# Recognition of a lysine-bearing helix in a BON domain protein

A helix that displays valines beside lysines poses a mixed chemical problem. A binder must cover the nonpolar surface while leaving the charged amino groups access to water or polar partners. Here an antibody Fv faces such a helix and nearby loops in a BON domain-containing protein from unclassified Elusimicrobiota.

Target: MVDFSRKMDWQINNNVKVELVKRWINVQKLSISSIKGNVEIKGEIEFTGKLAQDKDRTAILNFLKMTDLALRGISNVRSVKWNITGWQRVGNRWIQTTEGQKKEAQQKETVKEQEHGGE

Starting antibody: VH: QVQLQQSGAELVKPGASVKLSCTPSGFSVTERLMQWVKQRPEQGLEWIGRIDAENGETKYDPKFQGKATITADTSSNTAYLQLSSLTSEDTAVYYCASGYKTEPLIHLLEYWGQGTTVTVSS VL: DIEMTQSPSSLGVSVGEKVTMSCKSSQNLFFSNVNENLLAWYQQKPGQSPKLLIYWSAFQESGVPDRFTGTGSGTDFTLTISSVKAEDLAVYYCQQAFSSPVTFGAGTKLELK

Structure prediction before any mutation:
């Protein structure tokens, strides 16, 4: 059994945040915390890159599944809990909620792609 | 384990060209940005440029435009640095490096090759 | 181009000592999309390639010992080694990861007294 320190949870938090960014997720509206290796991700998830352009629901659901698996593979992570708008994990599967479907329809009417960031 | 394997040392004459190679293991050259860094003896690190092998897009430090050409061959999973019109100023160790393509990590050099020494001598 | 200034250029230390070194950038490295400062630290031991230690100012790369700590924000950054080991004798480079062209500091050489 691993004895957790504040340093270890801080490292988990950092590794989770970076993993999300590596996977083309904008973390600006997310809150990530770890308590004794139990990770919680809260807020509004926003995709960047190709996934944001295509808006393919099935691709997004599969992407969320693979992302969740990757987070659970991070060293010392005991669990991952998601509390994000529009999407929900049910066992090993993901669904888009009714709120998520409504928000997607609104975004399609007013979508402007964010610039790809500065270099 | 991720590793970047670079080609062997080069001894070349002034005015010639040389083509260095970098072959990753553990990932495809199309998954990461392949980047190149120069280090002269007892001097610091200079970024040369990078390539996105998926679309062929390159970016260079202006100091190396005309000197360096970065290419990639997806079939051999290899990135290349070609240096032209060699002078003594090009004598250095050349590193390949890689990181992720997403913008907040695009300039981070997470993995490095072992380096290739290029010596330009008369 | 973003200029990176490191100090001191060299440090003499004994095993077990705490060491700090400074890195300053000519402009703010804060990137709002991640709420992090895009600054990295690299270690280069004699005859070896650089190795990433710290990124985003304070994020520790996998496999890096806990004694290496990055702090700072905006334009002022510090790398700390809490208790130096003989194997830490190297040149340490900071690097802005904010924009192209990528630029490095001139390095701080850590030497054994």
């Amino acid at each position: 059994m691993v004895d957790f320190s504040r340093k270890m949870d801080w490292q988990i938090n950092n590794n989770v945040k970076v993993e999300l960014v590596k996977r083309w997720i904008n973390v600006q509206k997310l809150s990530i915390s770890s308590i004794k290796g139990n990770v919680e991700i809260k807020g509004e998830i926003e995709f960047t890159g190709k996934l944001a352009q295509d808006k393919d629901r099935t691709a997004i659901l599969n992407f969320l599944k693979m992302t969740d698996l990757a987070l659970r593979g991070i060293s010392n992570v005991r669990s991952v809990k998601w509390n994000i708008t529009g999407w929900q994990r049910v066992g090993n599967r993901w669904i888009q909620t009714t709120e998520g479907q409504k928000k997607e329809a609104q975004q399609k009417e007013t979508v402007k792609e964010q610039e790809h960031g500065g270099e | 384990q991720v590793q970047l394997q670079q080609s062997g040392a080069e001894l070349v004459k002034p005015g010639a060209s040389v083509k260095l190679s970098c072959t990753p293991s553990g990932f495809s050259v199309t998954e990461r940005l392949m980047q190149w860094v120069k280090q002269r003896p007892e001097q610091g690190l200079e970024w040369i440029g990078r390539i996105d092998a998926e679309n062929g897009e390159t970016k260079y430090d202006p100091k190396f435009q005309g000197k360096a050409t970065i290419t990639a061959d997806t079939s051999s999973n290899t990135a290349y640095l070609q240096l032209s019109s060699l002078t003594s100023e090009d004598t250095a160790v050349y590193y390949c490096a890689s990181g992720y393509k997403t913008e907040p990590l695009i300039h981070l050099l997470e993995y490095w090759g072992q380096g290739t020494t290029v010596t330009v001598s008369s | 181009d973003i200029e990176m200034t490191q100090s001191p250029s060299s440090l003499g230390v004994s095993v077990g000592e705490k060491v700090t070194m400074s890195c300053k950038s000519s402009q703010n490295l804060f990137f709002s999309n991640v709420n992090e400062n895009l600054l990295a630290w690299y270690q280069q031991k004699p005859g070896q390639s650089p190795k990433l230690l710290i990124y985003w100012s304070a994020f520790q790369e996998s496999g890096v010992p806990d004694r290496f700590t990055g702090t700072g924000s905006g334009t002022d950054f510090t790398l700390t080694i809490s208790s130096v080991k003989a194997e830490d004798l190297a040149v340490y480079y900071c690097q802005q990861a904010f924009s192209s062209p990528v630029t490095f500091g001139a390095g701080t050489k850590l030497e054994l007294k």

Numbering is sequential along each chain and follows no antibody convention. All structures and outcomes are computed, and none has been confirmed by experiment.

At the start, heavy-chain CDR-H3 lies against target V21, K22 and W24, while the light chain meets target N14, K17, V18, V21 and V27. Each mutant is compared with the parent sequence, meaning the best design so far, and its substitutions are kept only if it replaces that parent.

## 1. Heavy-chain position 104

Heavy-chain P104, in CDR-H3, rests on target V21. The substitution P to I at position 104 is predicted to impair binding. Isoleucine still reaches V21, but heavy-chain K101 leaves target W24, and T102 loses its contact with target K22 and its hydrogen bond to the V21 backbone. The branched side chain may displace the loop.

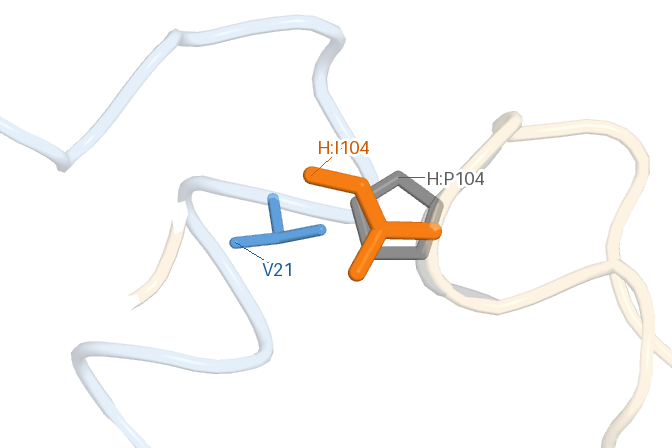
Heavy-chain P to I at position 104 beside V21, with the old side chain gray, the new one orange and target residues blue. The close-ups each come from a single predicted structure, whose polar contacts are dashed; some don't hold up in repeat predictions, and the text doesn't count them.

## 2. Light-chain position 36

Light-chain E36, in CDR-L1, forms a salt bridge with target K17. With E to K at position 36, the mutant scores far below the parent sequence. No reliable binding arrangement emerges, plausibly because an attractive charge pair becomes a repulsive one.

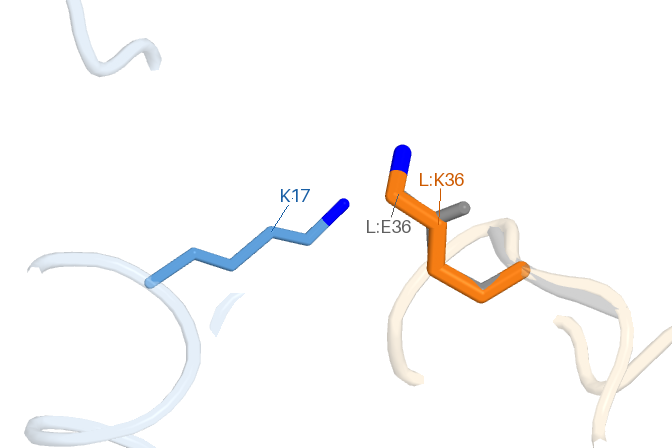
Light-chain E to K at position 36, overlaid on the parent's pose near target K17.

## 3. Light-chain position 33

Light-chain N33, in CDR-L1, only grazes target loop residues N26, V27 and Q28. Changing N to M at position 33 is predicted to improve binding, and this mutant becomes the parent sequence. Methionine settles against N26, its longer, flexible side chain probably covering surface that asparagine hardly reaches.

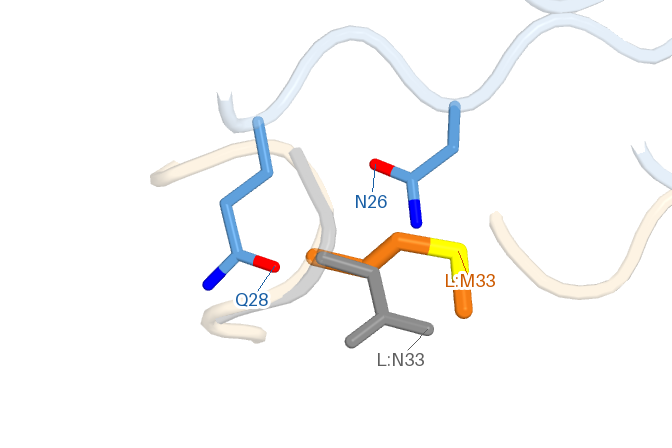
Light-chain N to M at position 33, with target N26 and Q28.

## 4. Light-chain position 59

Light-chain F59, in CDR-L2, lies against N14 and V18 of the target helix. The substitution F to T at position 59 is predicted to impair binding severely. The antibody's placement becomes uncertain, suggesting that small, polar threonine cannot replace the ring's broad nonpolar face.

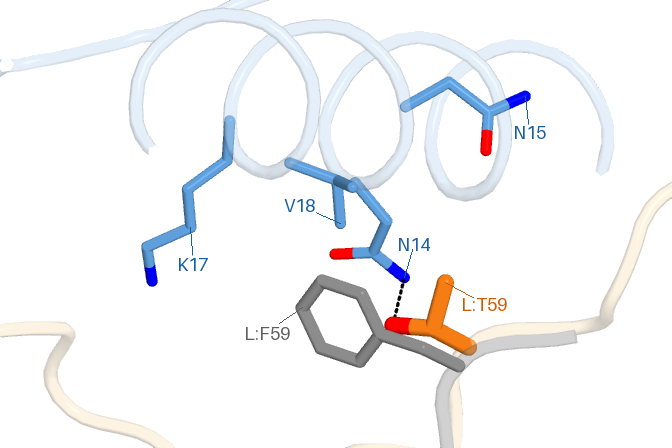
Light-chain F to T at position 59, with target N14, N15, K17 and V18.

## 5. Heavy-chain positions 54 and 102, light-chain position 56

The heavy chain takes E to N at position 54 and T to P at position 102, and the light chain W to D at position 56. Heavy-chain E54 pairs with target K50, while T102 hydrogen-bonds to the V21 backbone and touches W24. Light-chain W56 covers target V18 and V21.

The mutant scores far below the parent sequence and has no dependable pose. Placing a carboxylate against the valines is a plausible cause, but the three effects cannot be separated.

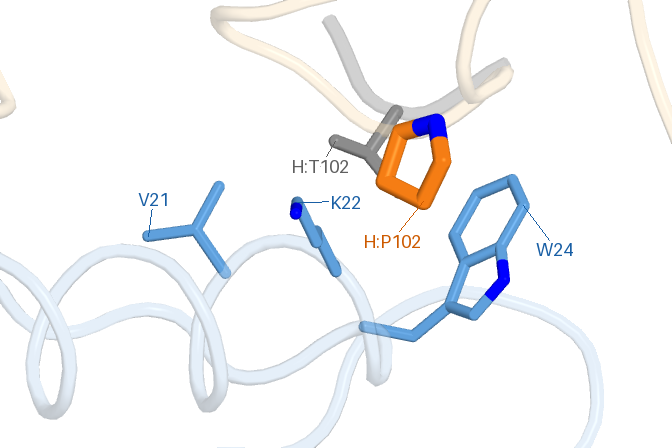
Heavy-chain T to P at position 102, overlaid on the parent's pose with target V21, K22 and W24.

## 6. Heavy-chain positions 100 and 102, light-chain position 58

This mutant combines heavy-chain Y to K at position 100 and T to S at position 102 with light-chain A to G at position 58. Y100 lies against target K22 and hydrogen-bonds to it, T102 meets target V21 and W24, and A58 has no stable contact.

Together they are predicted to impair binding greatly. K100 still touches K22 but lacks the hydrogen bond, and S102 keeps its bond to V21 while trading W24 for K22. Adjacent positive charges may contribute, and new hydrogen bonds from CDR-L1 to the target backbone do not compensate.

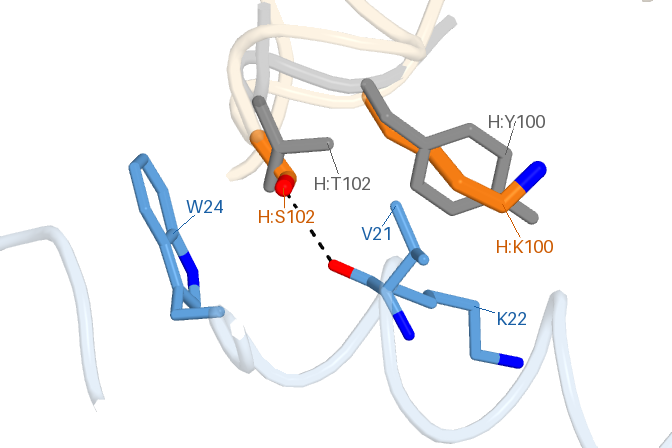
Heavy-chain Y to K at position 100 and T to S at position 102, with target V21, K22 and W24.

## 7. Light-chain position 55

Light-chain Y55 is a framework residue that touches target V18. With Y to V at position 55, the mutant scores below the parent sequence. Valine makes no lasting contact, although light-chain F59 gains one with target K17. The new side chain is nonpolar but apparently too short.

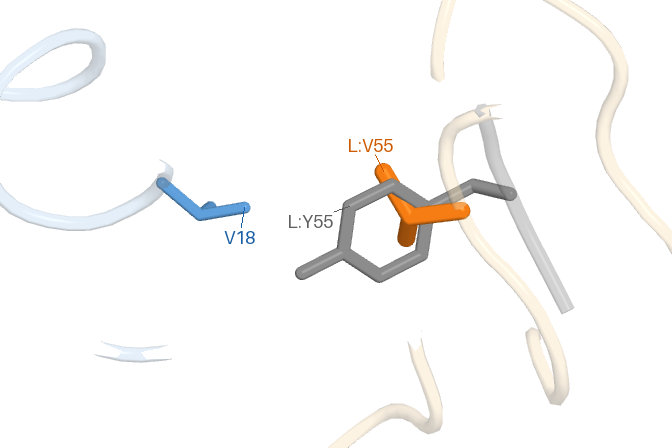
Light-chain Y to V at position 55, near target V18.

## 8. Heavy-chain positions 28, 103 and 107

The heavy chain receives S to D at position 28, E to P at position 103 and H to N at position 107. None of the old residues steadily contacts the target.

The combination is predicted to improve binding and becomes the parent sequence. P103 brushes target W24, D28 and N107 make no stable contact, and heavy-chain Y100 loses its hydrogen bond to target K22. These contacts do not explain the gain, though proline might favor a suitable CDR-H3 shape.

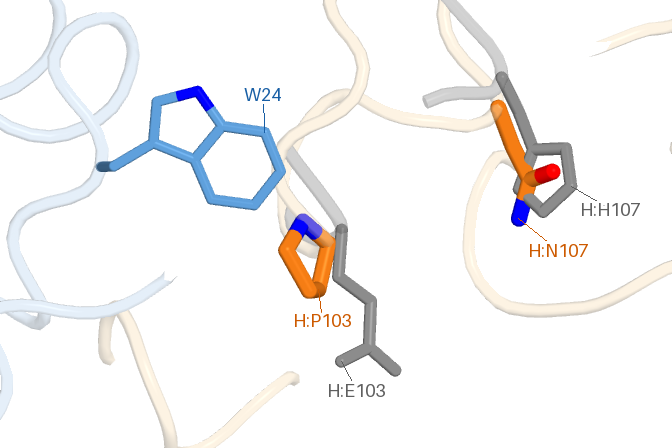
Heavy-chain E to P at position 103 and H to N at position 107, with target W24.

## 9. Heavy-chain positions 101 and 105, light-chain position 32

Heavy-chain K to E at position 101 and L to F at position 105 accompany light-chain S to E at position 32. K101 rests on target W24, L105 on V21 and K22, and S32 just reaches Q28.

The mutant scores below the parent sequence. The old contacts persist, F105 adds target V18, and light-chain V34 gains V21. However, heavy-chain T102 loses its hydrogen bond and light-chain W56 leaves target K17. The larger ring may crowd its neighbors, though either glutamate could also be responsible.

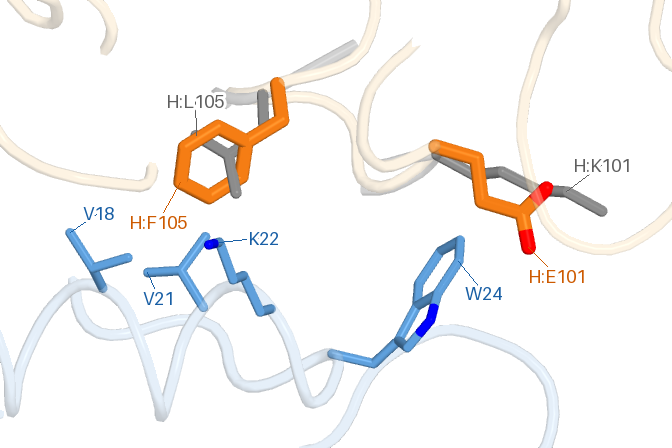
Heavy-chain K to E at position 101 and L to F at position 105, with target V18, V21, K22 and W24.

## 10. Heavy-chain positions 54 and 105, light-chain position 56

Here heavy-chain E to G at position 54 and L to F at position 105 join light-chain W to Q at position 56. E54 pairs with target K50, L105 touches V21 and K22, and W56 spans K17, V18 and V21.

The set is predicted to impair binding sharply, and no convincing pose is found. Losing the broad indole is a likely factor, but as in mutant 5 the K50 partner is removed too.

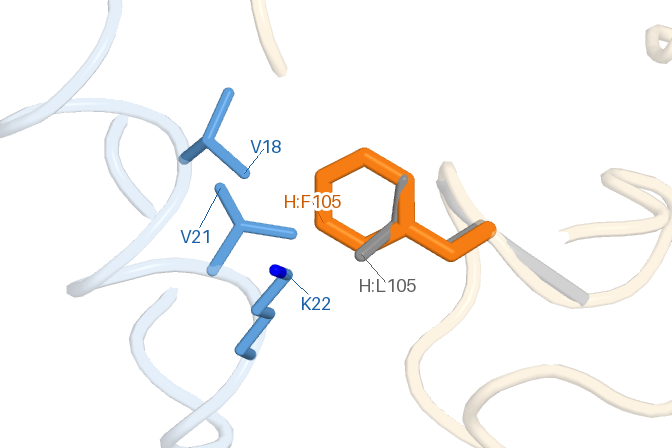
Heavy-chain L to F at position 105, overlaid on the parent's pose with target V18, V21 and K22.

## 11. Heavy-chain position 100

Heavy-chain Y100 now lies against target K22 without a hydrogen bond. The substitution Y to H at position 100 scores about level with the parent sequence, which is retained. Histidine keeps the contact, so a smaller ring seems sufficient.

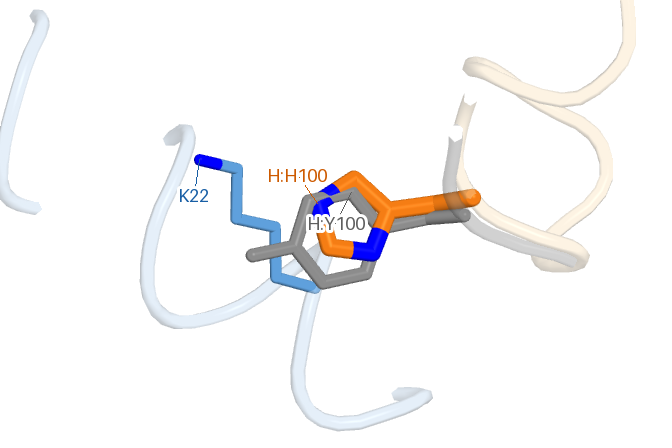
Heavy-chain Y to H at position 100, beside target K22.

## 12. Heavy-chain positions 100, 102 and 104

CDR-H3 takes Y to H at position 100, T to P at position 102 and P to G at position 104. Y100 touches target K22, T102 touches V21 and W24 and hydrogen-bonds to the V21 backbone, and P104 rests on V21.

This mutant scores above the parent sequence and replaces it. H100 stays on K22, P102 gives up the hydrogen bond but spans V21, K22 and W24, and G104 leaves V21 to graze target G117. Heavy-chain P103 now fits against target W24 and T48, and light-chain M33 gains a backbone hydrogen bond with V27.

Since histidine alone changes little, the gain probably involves position 102, 104 or both. Glycine may let the adjacent prolines turn toward W24.

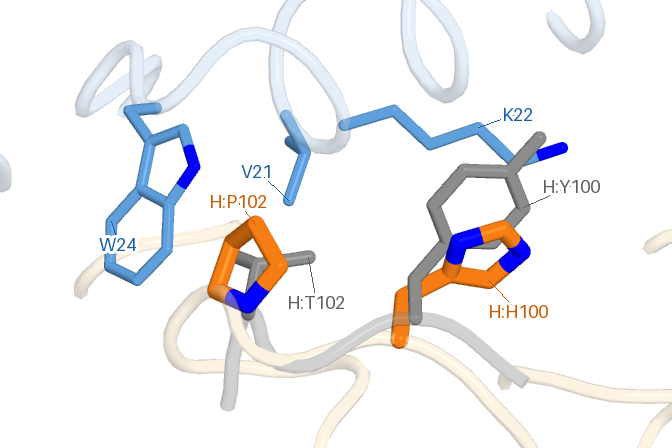
Heavy-chain Y to H at position 100 and T to P at position 102, with target V21, K22 and W24.

## 13. Heavy-chain position 105, light-chain positions 59 and 100

Heavy-chain L to Y at position 105 is combined with light-chain F to Q at position 59 and S to R at position 100. L105 touches target V21 and K22, F59 covers N14 and V18, and S100 skims G118 and E119 in the target's C-terminal tail.

The mutant scores far below the parent sequence. Y105 keeps leucine's contacts, but R100 finds no steady partner. Light-chain Q59 and Y55 both lose V18, and heavy-chain P102 loses V21. Uncovering the valines plausibly outweighs a salt bridge gained between heavy-chain E54 and target K50.

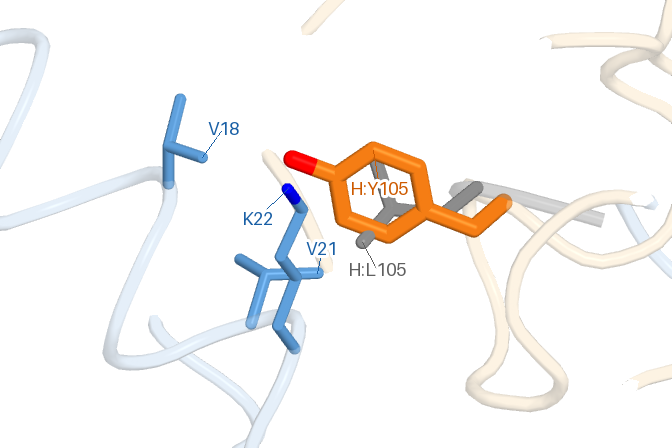
Heavy-chain L to Y at position 105, with target V18, V21 and K22.

## 14. Light-chain position 100

Light-chain S100, in CDR-L3, makes glancing contact with target G118 and E119. Changing S to T at position 100 leaves predicted binding essentially unchanged, and the parent sequence stands. Threonine only brushes E119, so its extra methyl group appears to find little to cover.

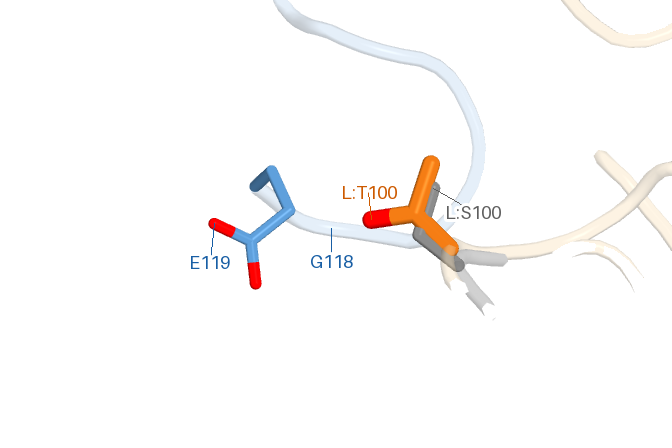
Light-chain S to T at position 100, near target G118 and E119.

## 15. Light-chain positions 32, 98 and 99

The light chain takes S to T at position 32, F to I at position 98 and S to L at position 99. S32 hydrogen-bonds to target E115, F98 bonds backbone to backbone with G118, and S99 grazes G118 and E119.

The mutant scores about even with the parent sequence and is not kept. T32 loses E115 and skims Q28, I98 bonds to the G117 backbone instead, and L99 meets H116. The tail may be flexible enough to exchange one set of contacts for another.

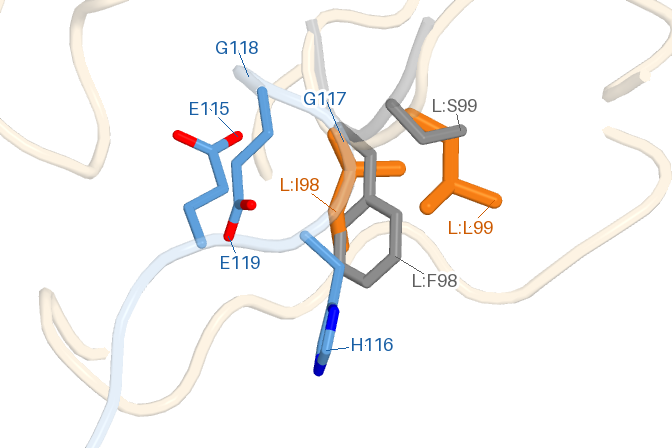
Light-chain F to I at position 98 and S to L at position 99, with target E115 through E119.

## 16. Light-chain positions 31, 36 and 59

The light-chain substitutions are F to S at position 31, E to N at position 36 and F to R at position 59. F31 covers target E115, H116 and G117, E36 forms the K17 salt bridge, and F59 lies on N14 and V18.

They are predicted to impair binding heavily. S31 only grazes G117 and N36 scarcely reaches K17, although R59 keeps the ring's partners and adds a hydrogen bond to target N15. No single cause is isolated, but substitutions at positions 36 and 59 are also costly alone in mutants 2 and 4.

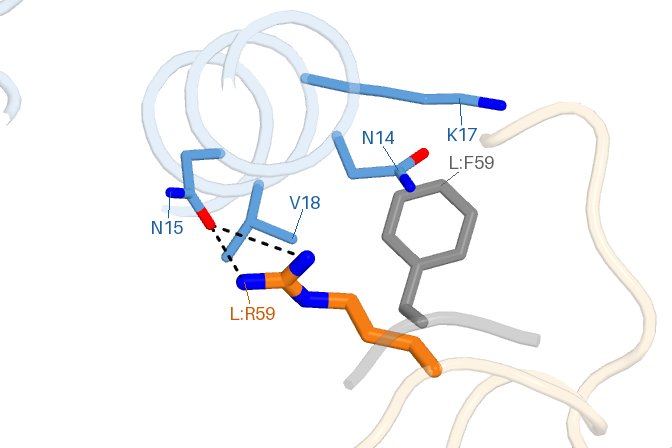
Light-chain F to R at position 59, with target N14, N15, K17 and V18.

## 17. Heavy-chain position 107

Heavy-chain N107, in CDR-H3, lightly touches target G118 and E119. With N to F at position 107, predicted binding stays about the same, and the parent sequence is kept. The ring rests on target E113, but covering this charged, probably mobile segment seems to add little.

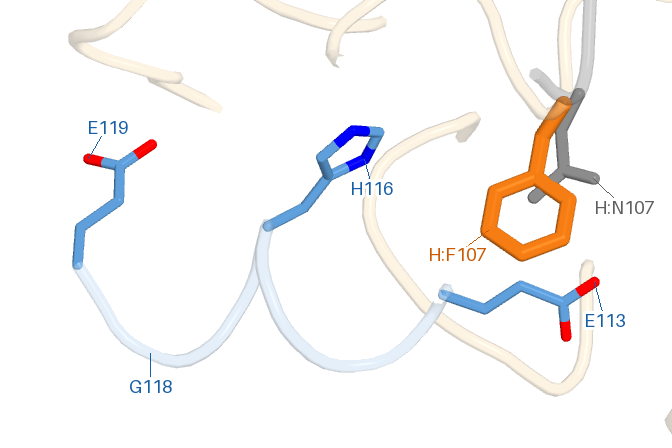
Heavy-chain N to F at position 107, with target E113, H116, G118 and E119.

## The resulting design

Mutant 12 is the best overall. It carries the substitutions of mutants 3, 8 and 12, scores far above the starting antibody and has a confidently predicted interface.

Final antibody: VH: QVQLQQSGAELVKPGASVKLSCTPSGFDVTERLMQWVKQRPEQGLEWIGRIDAENGETKYDPKFQGKATITADTSSNTAYLQLSSLTSEDTAVYYCASGHKPPGLINLLEYWGQGTTVTVSS VL: DIEMTQSPSSLGVSVGEKVTMSCKSSQNLFFSMVNENLLAWYQQKPGQSPKLLIYWSAFQESGVPDRFTGTGSGTDFTLTISSVKAEDLAVYYCQQAFSSPVTFGAGTKLELK

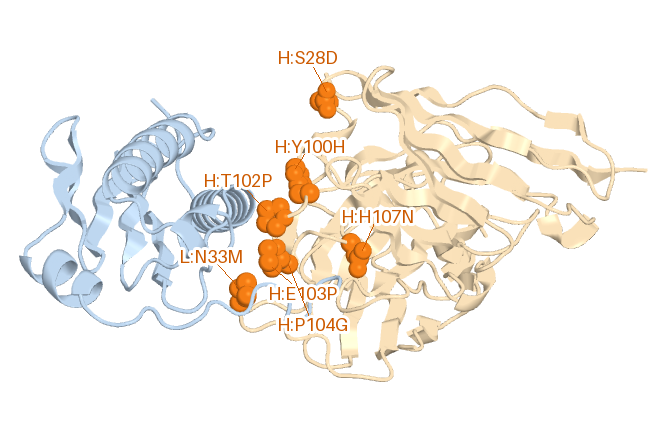
The final complex, with the target pale blue, the antibody pale orange and side chains that differ from the start as orange spheres.

## What the target asks of a binder

The predictions favor aromatic cover along the target helix and an acidic partner for its K17. Light-chain Y55, W56 and F59 surround target V18, and E36 supplies the charge. Single substitutions support the roles of E36, Y55 and F59, whereas W56 is changed only in combinations.

Around target V21, K22 and W24, they favor a compact heavy-chain CDR-H3, with tyrosine or histidine at 100, prolines at 102 and 103, glycine at 104 and leucine at 105. The prolines and glycine are supported only as parts of groups. Light-chain position 33 benefits from methionine against target N26. The target's tail makes many modelled contacts, but substitutions aimed at it alone bring no clear gain.

The changes to avoid, on these predictions, are a positive charge facing target K17, short or polar replacements for the rings over V18, and isoleucine at heavy-chain position 104. Larger rings at heavy-chain position 105 are also suspect, since every combination containing one scores below its parent.